# Replacing residues in a nanobody against a spore cortex-lytic protein

The target was a spore cortex-lytic protein from Eubacteriales, possibly a single domain of it.

Target sequence: MDAFGTILTRVYTSRAQIPVSGATVAFTQRGAEGRHKLLAVRVTDGNGRTAPVQVSTPDDAASESPGTVEPFAVCDIWAESPGYELLVVENVQIFPNTETIQDLELIPLPEQTDALLPEHPVNIPPQSL

Starting nanobody, numbered sequentially along the chain: QVQLVESGGGLAKPGGSLRLSCVATGTFTKDFLFGWYRQAPGKDRELVAEILLRFFKTYADSVKGRFTISRDDAKNAVYLQMSDLKSEDTAVYYCNIELIYEDPGVTDESEYWGQGTRVTVSS

Here is the predicted structure of the unmutated complex.
Amino acid sequence: MDAFGTILTRVYTSRAQIPVSGATVAFTQRGAEGRHKLLAVRVTDGNGRTAPVQVSTPDDAASESPGTVEPFAVCDIWAESPGYELLVVENVQIFPNTETIQDLELIPLPEQTDALLPEHPVNIPPQSL
Amino acid sequence: QVQLVESGGGLAKPGGSLRLSCVATGTFTKDFLFGWYRQAPGKDRELVAEILLRFFKTYADSVKGRFTISRDDAKNAVYLQMSDLKSEDTAVYYCNIELIYEDPGVTDESEYWGQGTRVTVSS
Repeated sequence: MDAFGTILTRVYTSRAQIPVSGATVAFTQRGAEGRHKLLAVRVTDGNGRTAPVQVSTPDDAASESPGTVEPFAVCDIWAESPGYELLVVENVQIFPNTETIQDLELIPLPEQTDALLPEHPVNIPPQSL
Repeated sequence: QVQLVESGGGLAKPGGSLRLSCVATGTFTKDFLFGWYRQAPGKDRELVAEILLRFFKTYADSVKGRFTISRDDAKNAVYLQMSDLKSEDTAVYYCNIELIYEDPGVTDESEYWGQGTRVTVSS
């Protein structure tokens, strides 16, 4: 039986963690043939937060059968906001019955350009069970 | 409901260029993932290029540096500029749009595909 977890993001900039409202955040999984599967798109509120996204996960009991099923779902998170570098965080783990909060720090672009820099993925290690 | 109309395919010589267009009608403004796929005879459909949101572009390794995806929101259109065409680019090219939030239990039925436009690169 499949279970569910949730994920949301907190989007901010600078060392003072200033919220970035109005940022667009996409949540995807990898599909067959190199396709992205789009789970959701959210826009950050005045506190820099996205509303939660529900994600199907393996049942937590499946972790008692090592080598057959990973105990979590995986998604990639894509954030963009005008004036900031593009941000991709790959392989975010989502556990059953758990709310995952992914912090996303956006780095401002130089003021004279709207050109987006090539993204560079930020990989987050699998969480310990 | 979304309808996709592809155009711009045809015959090209090696080293040539073509520009594919995909114009969407219906609920295009809610679509955040656009893709160009291709299918050569006897092969599975493969991703060529996609654009997620406004600025995230992804390309198959075989086309990097030669193909460019772009979108024009005013025309509800997505383009594939193909340059330096090679015989291995011969295929039927399909436009795809994936719907979001509006489709519970997202599956292939939540995607819309065009009918395809044939590209032939003769050597």

All structures and effects on binding described here were computed, and none was tested by experiment.

## Step 1: F55I and V106D

Binder F55, in CDR2, lay against target E80 and L86 and made a backbone hydrogen bond to E80. Binder V106, in CDR3, grazed target L38. With isoleucine and aspartate in their places, predicted affinity was lower.

I55 kept the packing, but both it and its neighbor R54 lost their backbone bonds to target E80. The β-branched side chain may have disturbed the loop, although V106D could also have contributed.

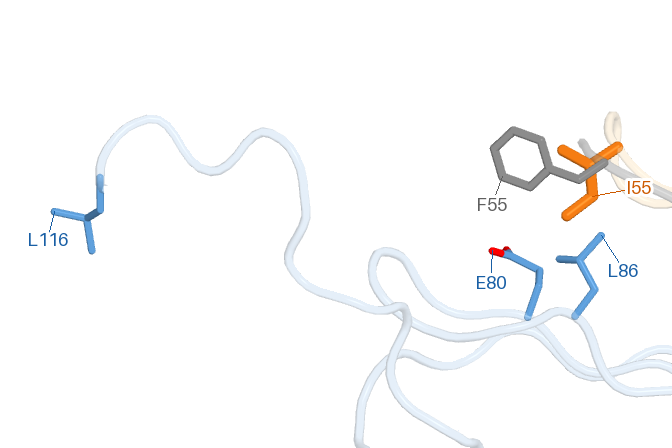
F55I beside target E80, L86 and L116, with the old side chain gray, the new one orange and target residues blue. Each close-up shows one of several predicted models, with close polar atoms joined by dashes; only those that persist from model to model count as bonds in the text.

## Step 2: L52V and E111K

This step shortened binder L52, which touched target A26 and W78, and reversed the charge of binder E111, a salt-bridge partner of target R35. The modelled interaction got much weaker.

The pose shifted, V52 reached only target W78, and K111 merely brushed target K37. Lost packing and a lost charge pair probably both mattered.

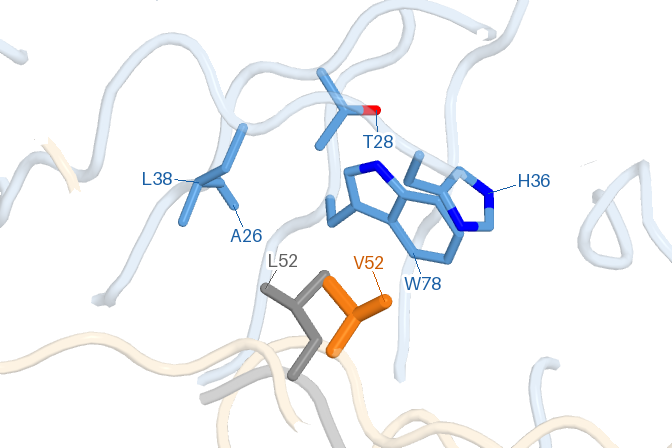
L52V among target A26, L38 and W78.

## Step 3: L53Y

Binder L53 sat among target T24, A26, V41 and E80, all on strands. Replacing it with tyrosine brought a large predicted loss.

Y53 only skimmed target T24, and the binder moved, giving up contacts that included the bond from its R54 backbone to target E80. The ring was probably a poor fit for the space.

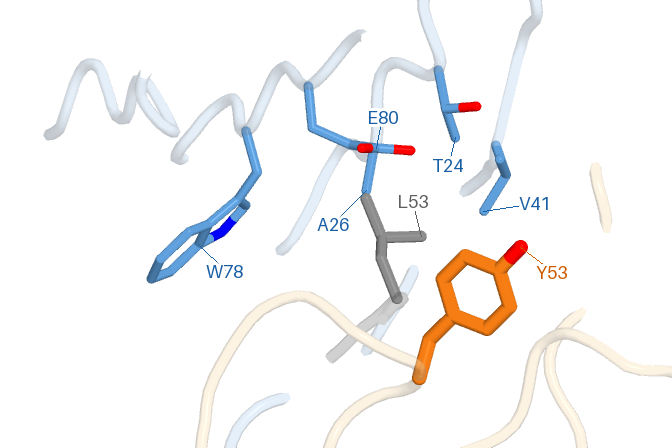
L53Y with target T24, A26, V41 and E80.

## Step 4: L53F

The same leucine, nestled against target A26 and V41, became phenylalanine. Predicted affinity was far lower.

The binder could not be placed reliably. Since phenylalanine lacks tyrosine's hydroxyl, the ring itself was the likely obstacle in both steps.

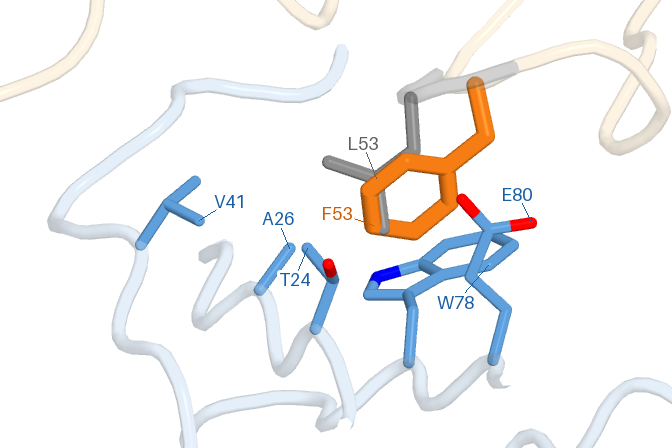
L53F amid target T24, A26, V41 and E80.

## Step 5: F56Y

Binder F56 spread across target W78, A79, E80, L86, L87 and V88. Tyrosine added just a hydroxyl, and the modelled interaction became much weaker.

No dependable pose emerged to show why. A hydroxyl needs room and, when buried, a hydrogen-bond partner, and this largely nonpolar patch may have offered neither.

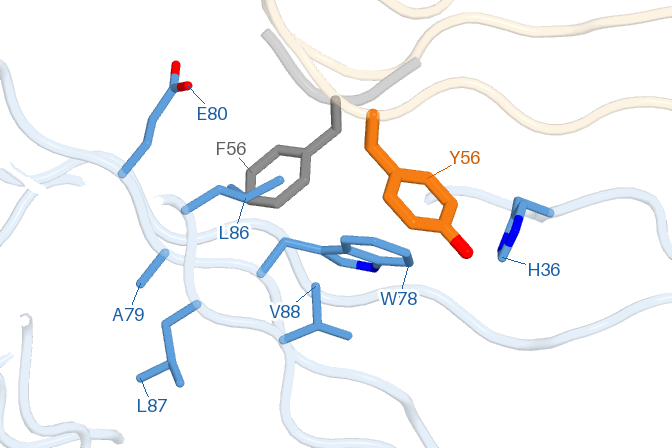
F56Y against target W78, A79, E80 and L86 to V88.

## Step 6: E50R and L53F

Arginine replaced binder E50, which touched and hydrogen-bonded to target H36, while phenylalanine again replaced binder L53 beside target A26. The result was a large predicted loss.

The binding geometry was uncertain. L53F had done similar damage alone, so this step revealed little about E50R.

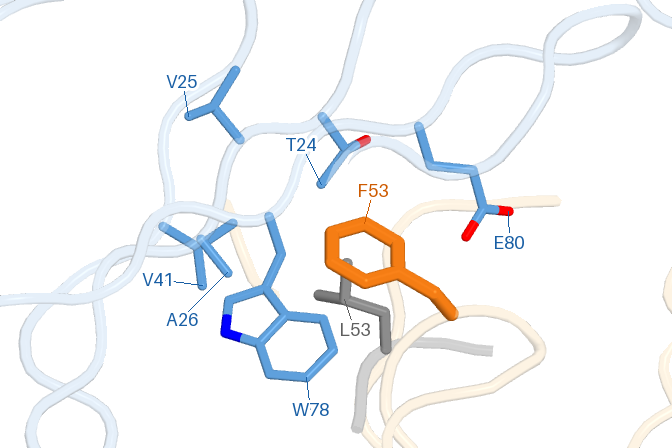
L53F near target T24, A26, V41 and W78.

## Step 7: E98Q

Binder E98, in CDR3, rested on target K37 and L38 and hydrogen-bonded to the L38 backbone. With glutamine there, the modelled interaction got stronger, and this became the best design so far.

Q98 bonded to the backbones of both target H36 and L38. An amide can donate as well as accept hydrogen bonds, which probably suited this strand better than a carboxylate did. Elsewhere, binder N96 gained a bond to target R35, and binder I100 left target V41. Subsequent steps carried E98Q.

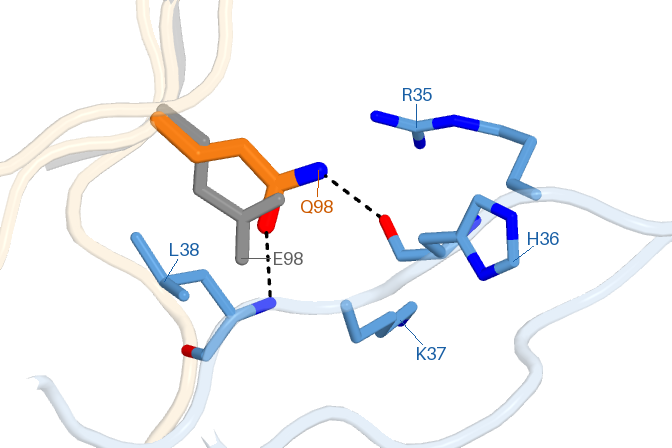
E98Q alongside target R35, H36, K37 and L38.

## Step 8: V106A and D108R

In the best design so far, binder V106 touched target F4, while binder D108 had no stable partner. Replacing them with alanine and arginine left predicted affinity about the same, and neither was kept.

Neither new residue held a target contact, suggesting that this stretch of CDR3 contributed little.

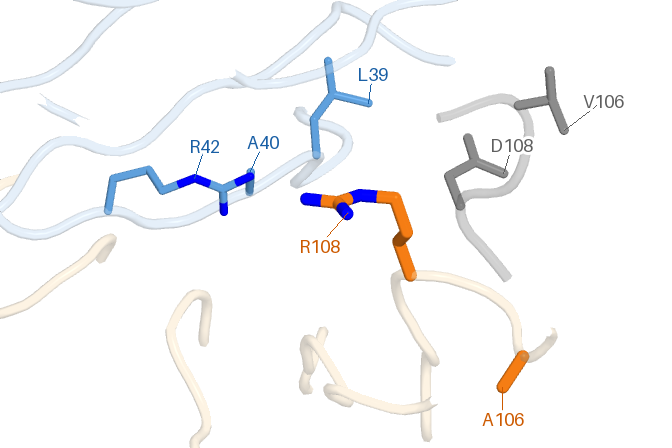
V106A and D108R with target L39, A40 and R42, the old binder laid onto the new pose.

## Step 9: L53Q

Glutamine took the place of binder L53 amid target T24, A26, V41 and E80. A large predicted loss followed.

Q53 retained only T24, binder R54 lost its backbone bond to target E80, and binder F56 lost some packing. Taken with the aromatic replacements, this suggested that the site needed both leucine's shape and its nonpolar character.

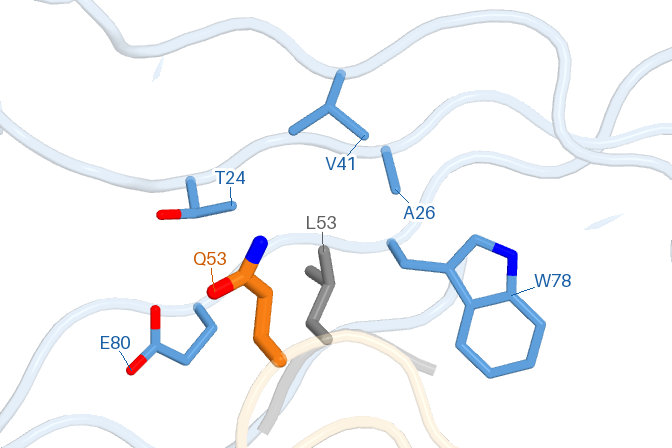
L53Q among target T24, A26, V41 and E80.

## Step 10: E50R and R54K

Binder E50, bonded to target H36, became arginine, and binder R54, whose backbone bonded to target E80, became lysine. Predicted affinity was much lower.

There was no trustworthy pose to inspect. The charge reversal beside H36 seemed the likelier cause, but neither replacement was tested alone.

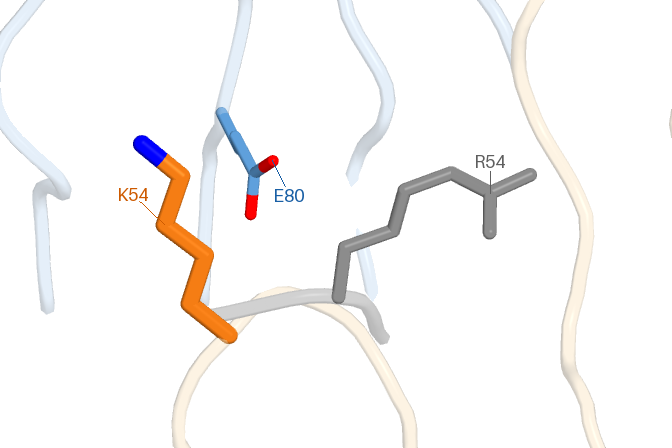
R54K next to target E80.

## Step 11: F56G and E111D

Glycine removed the binder F56 ring from the target patch around W78 and L86, which now included P121. Aspartate shortened binder E111, the partner of target R35. The modelled interaction got weaker.

D111 preserved the salt bridge, whereas G56 hardly reached target W78 and L86, pointing to the missing ring as the likely cost. New contacts from binder E50 and T58 to target H36 may have offset some of it.

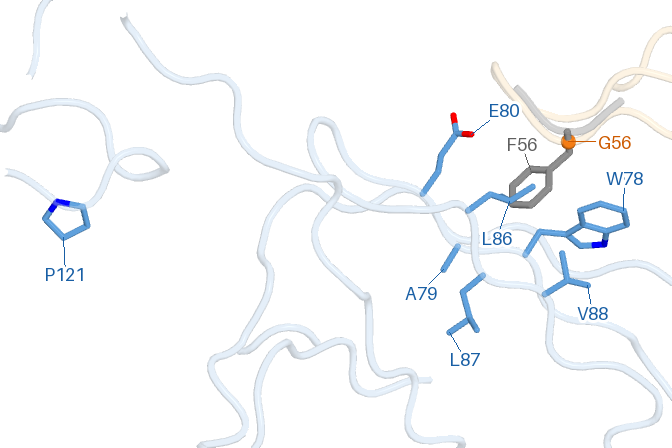
F56G beside target W78, E80, L86 and P121.

## Step 12: L33N and E50N

Binder L33, in CDR1, leaned on target H36 and L38, and binder E50 bonded to H36. Turning both into asparagine lowered predicted affinity.

Neither asparagine engaged the target steadily. The binder shifted, and its Q98 lost the bond to the target H36 backbone, so the original pair probably helped hold it against that strand.

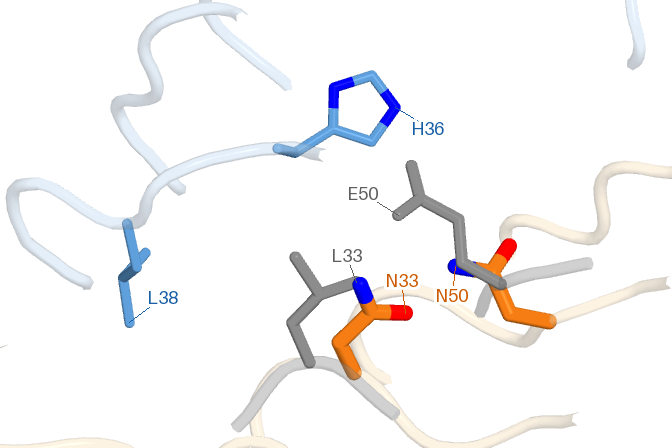
L33N and E50N near target H36 and L38.

## Step 13: F56L

Leucine replaced binder F56 on the broad target patch around W78, L86 and P121. The predicted loss was large.

L56 held only W78 and L86, suggesting that a nonpolar side chain was insufficient without the ring's reach. The contacts did not explain why the glycine-containing design had suffered less.

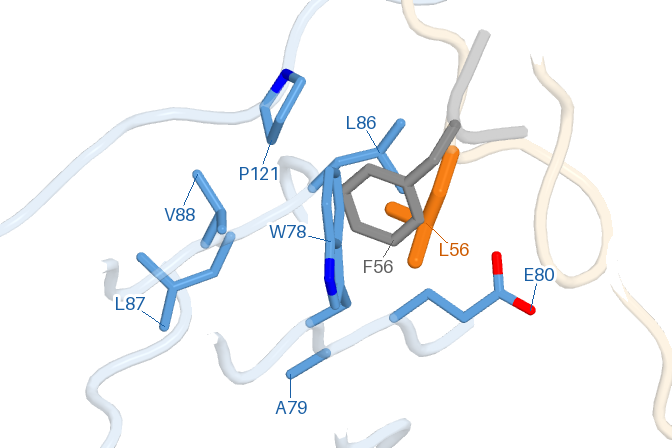
F56L with target W78, E80, L86 and P121.

## Step 14: T107D

Binder T107, in CDR3, had no lasting contact with the target. With aspartate there, the modelled interaction was essentially unchanged, and threonine stayed.

D107 found no partner either, so the added charge presumably had little to act on.

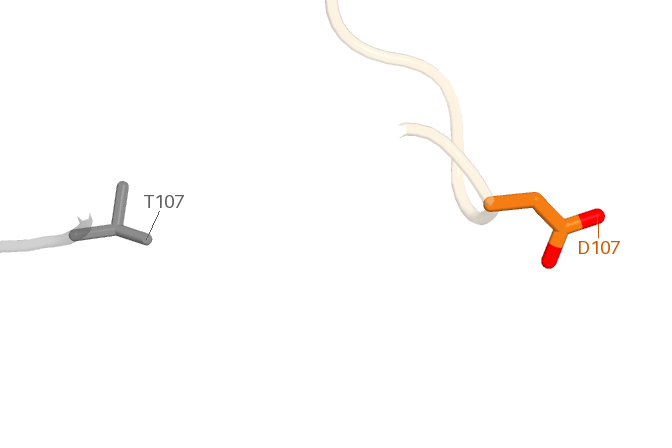
T107D, with the old binder laid onto the new pose and no target residue close enough to draw.

## Step 15: D108T

Threonine replaced binder D108, which likewise lacked a steady target partner. Predicted affinity hardly moved, and the replacement was set aside.

T108 also stayed free of the target, consistent with this charge mattering little.

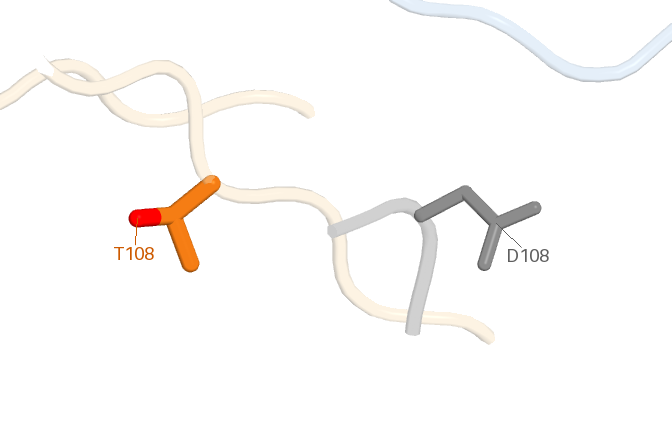
D108T, with the old binder overlaid on the new pose and no target residue in drawing range.

## Step 16: F56M and E111W

Binder F56, on the target W78 and L86 patch, became methionine, while binder E111, paired with target R35, became tryptophan. The modelled interaction got far weaker.

M56 touched only W78, and W111 lay against R35 without a salt bridge. The pose shifted, and binder Y37 lost a hydrogen bond to R35. Either replacement could have contributed.

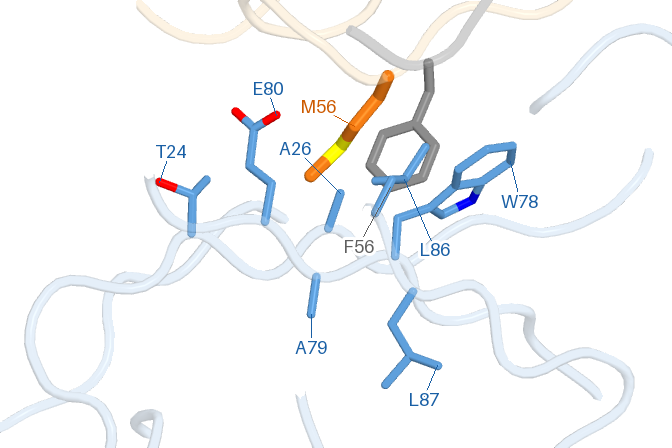
F56M near target W78, A79, E80 and L86.

## Step 17: V106Q

Binder V106, in contact with target F4, was replaced by glutamine. There was no clear predicted gain or loss, so valine remained.

Q106 made no persistent contact, again suggesting that the touch on F4 was dispensable.

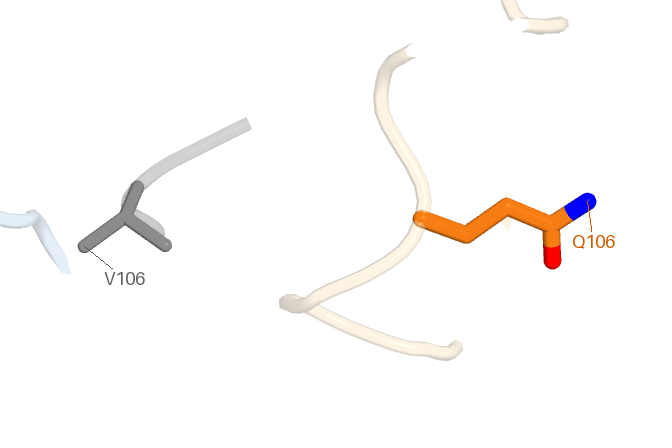
V106Q, with the old binder superimposed on the new pose and no target residue near enough to show.

## Step 18: F55R and T58S

Arginine replaced binder F55, which now lay against target E80, L86 and L117, and serine replaced binder T58, which grazed target H36. Predicted affinity was higher, and both replacements were kept.

R55 rested on target L86, bonded through its backbone to target E80, and hydrogen-bonded to the target Y84 backbone. Arginine's long stem and polar tip plausibly suited this mixed surface. S58 still only brushed H36, though its share of the gain was not isolated. Binder E50 also gained a bond to the target H36 backbone, while binder N96 lost its bond to target R35.

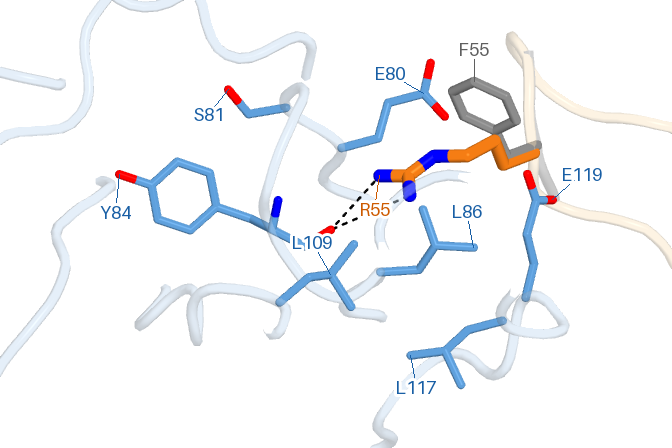
F55R among target E80, Y84, L86 and L117.

## The design with F55R, T58S and E98Q

The best design overall carried these three replacements, and its predicted affinity was far higher than that of the start, with a confidently modelled interface.

Final sequence: QVQLVESGGGLAKPGGSLRLSCVATGTFTKDFLFGWYRQAPGKDRELVAEILLRRFKSYADSVKGRFTISRDDAKNAVYLQMSDLKSEDTAVYYCNIQLIYEDPGVTDESEYWGQGTRVTVSS

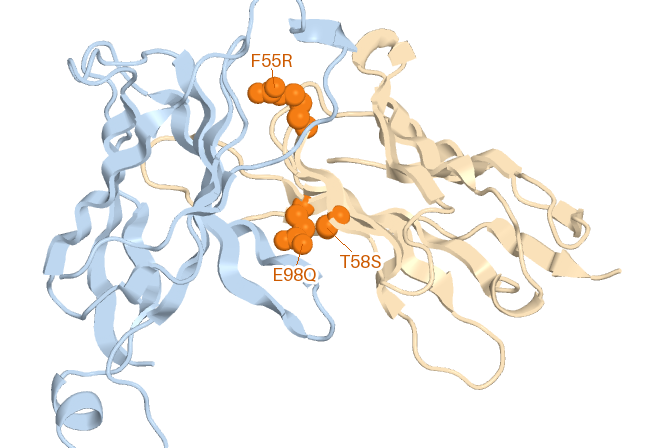
The whole final complex, with the target pale blue, the binder pale orange and side chains that differ from the start as orange spheres.

## What this target wants from a binder

The predictions favored a closely fitted nonpolar core in CDR2: leucine at binder position 53 against target T24, A26 and V41, and phenylalanine at 56 across target W78 and L86, with binder L52 alongside. They disfavored aromatic rings or glutamine at 53, and every design that replaced F56, even with tyrosine.

Around that core, they favored hydrogen bonds to the target backbone: glutamine at binder position 98 for target H36 and L38, and arginine at 55, tested only together with S58, for target Y84. They also favored keeping binder L33 and E50 against target H36, and an acidic residue at 111 opposite target R35. Designs with a positive charge at 50 or 111 had much lower predicted affinity, though the evidence for positions 33, 50, 52 and 111 came only from paired replacements. Binder positions 106 to 108 appeared tolerant but offered no predicted gain.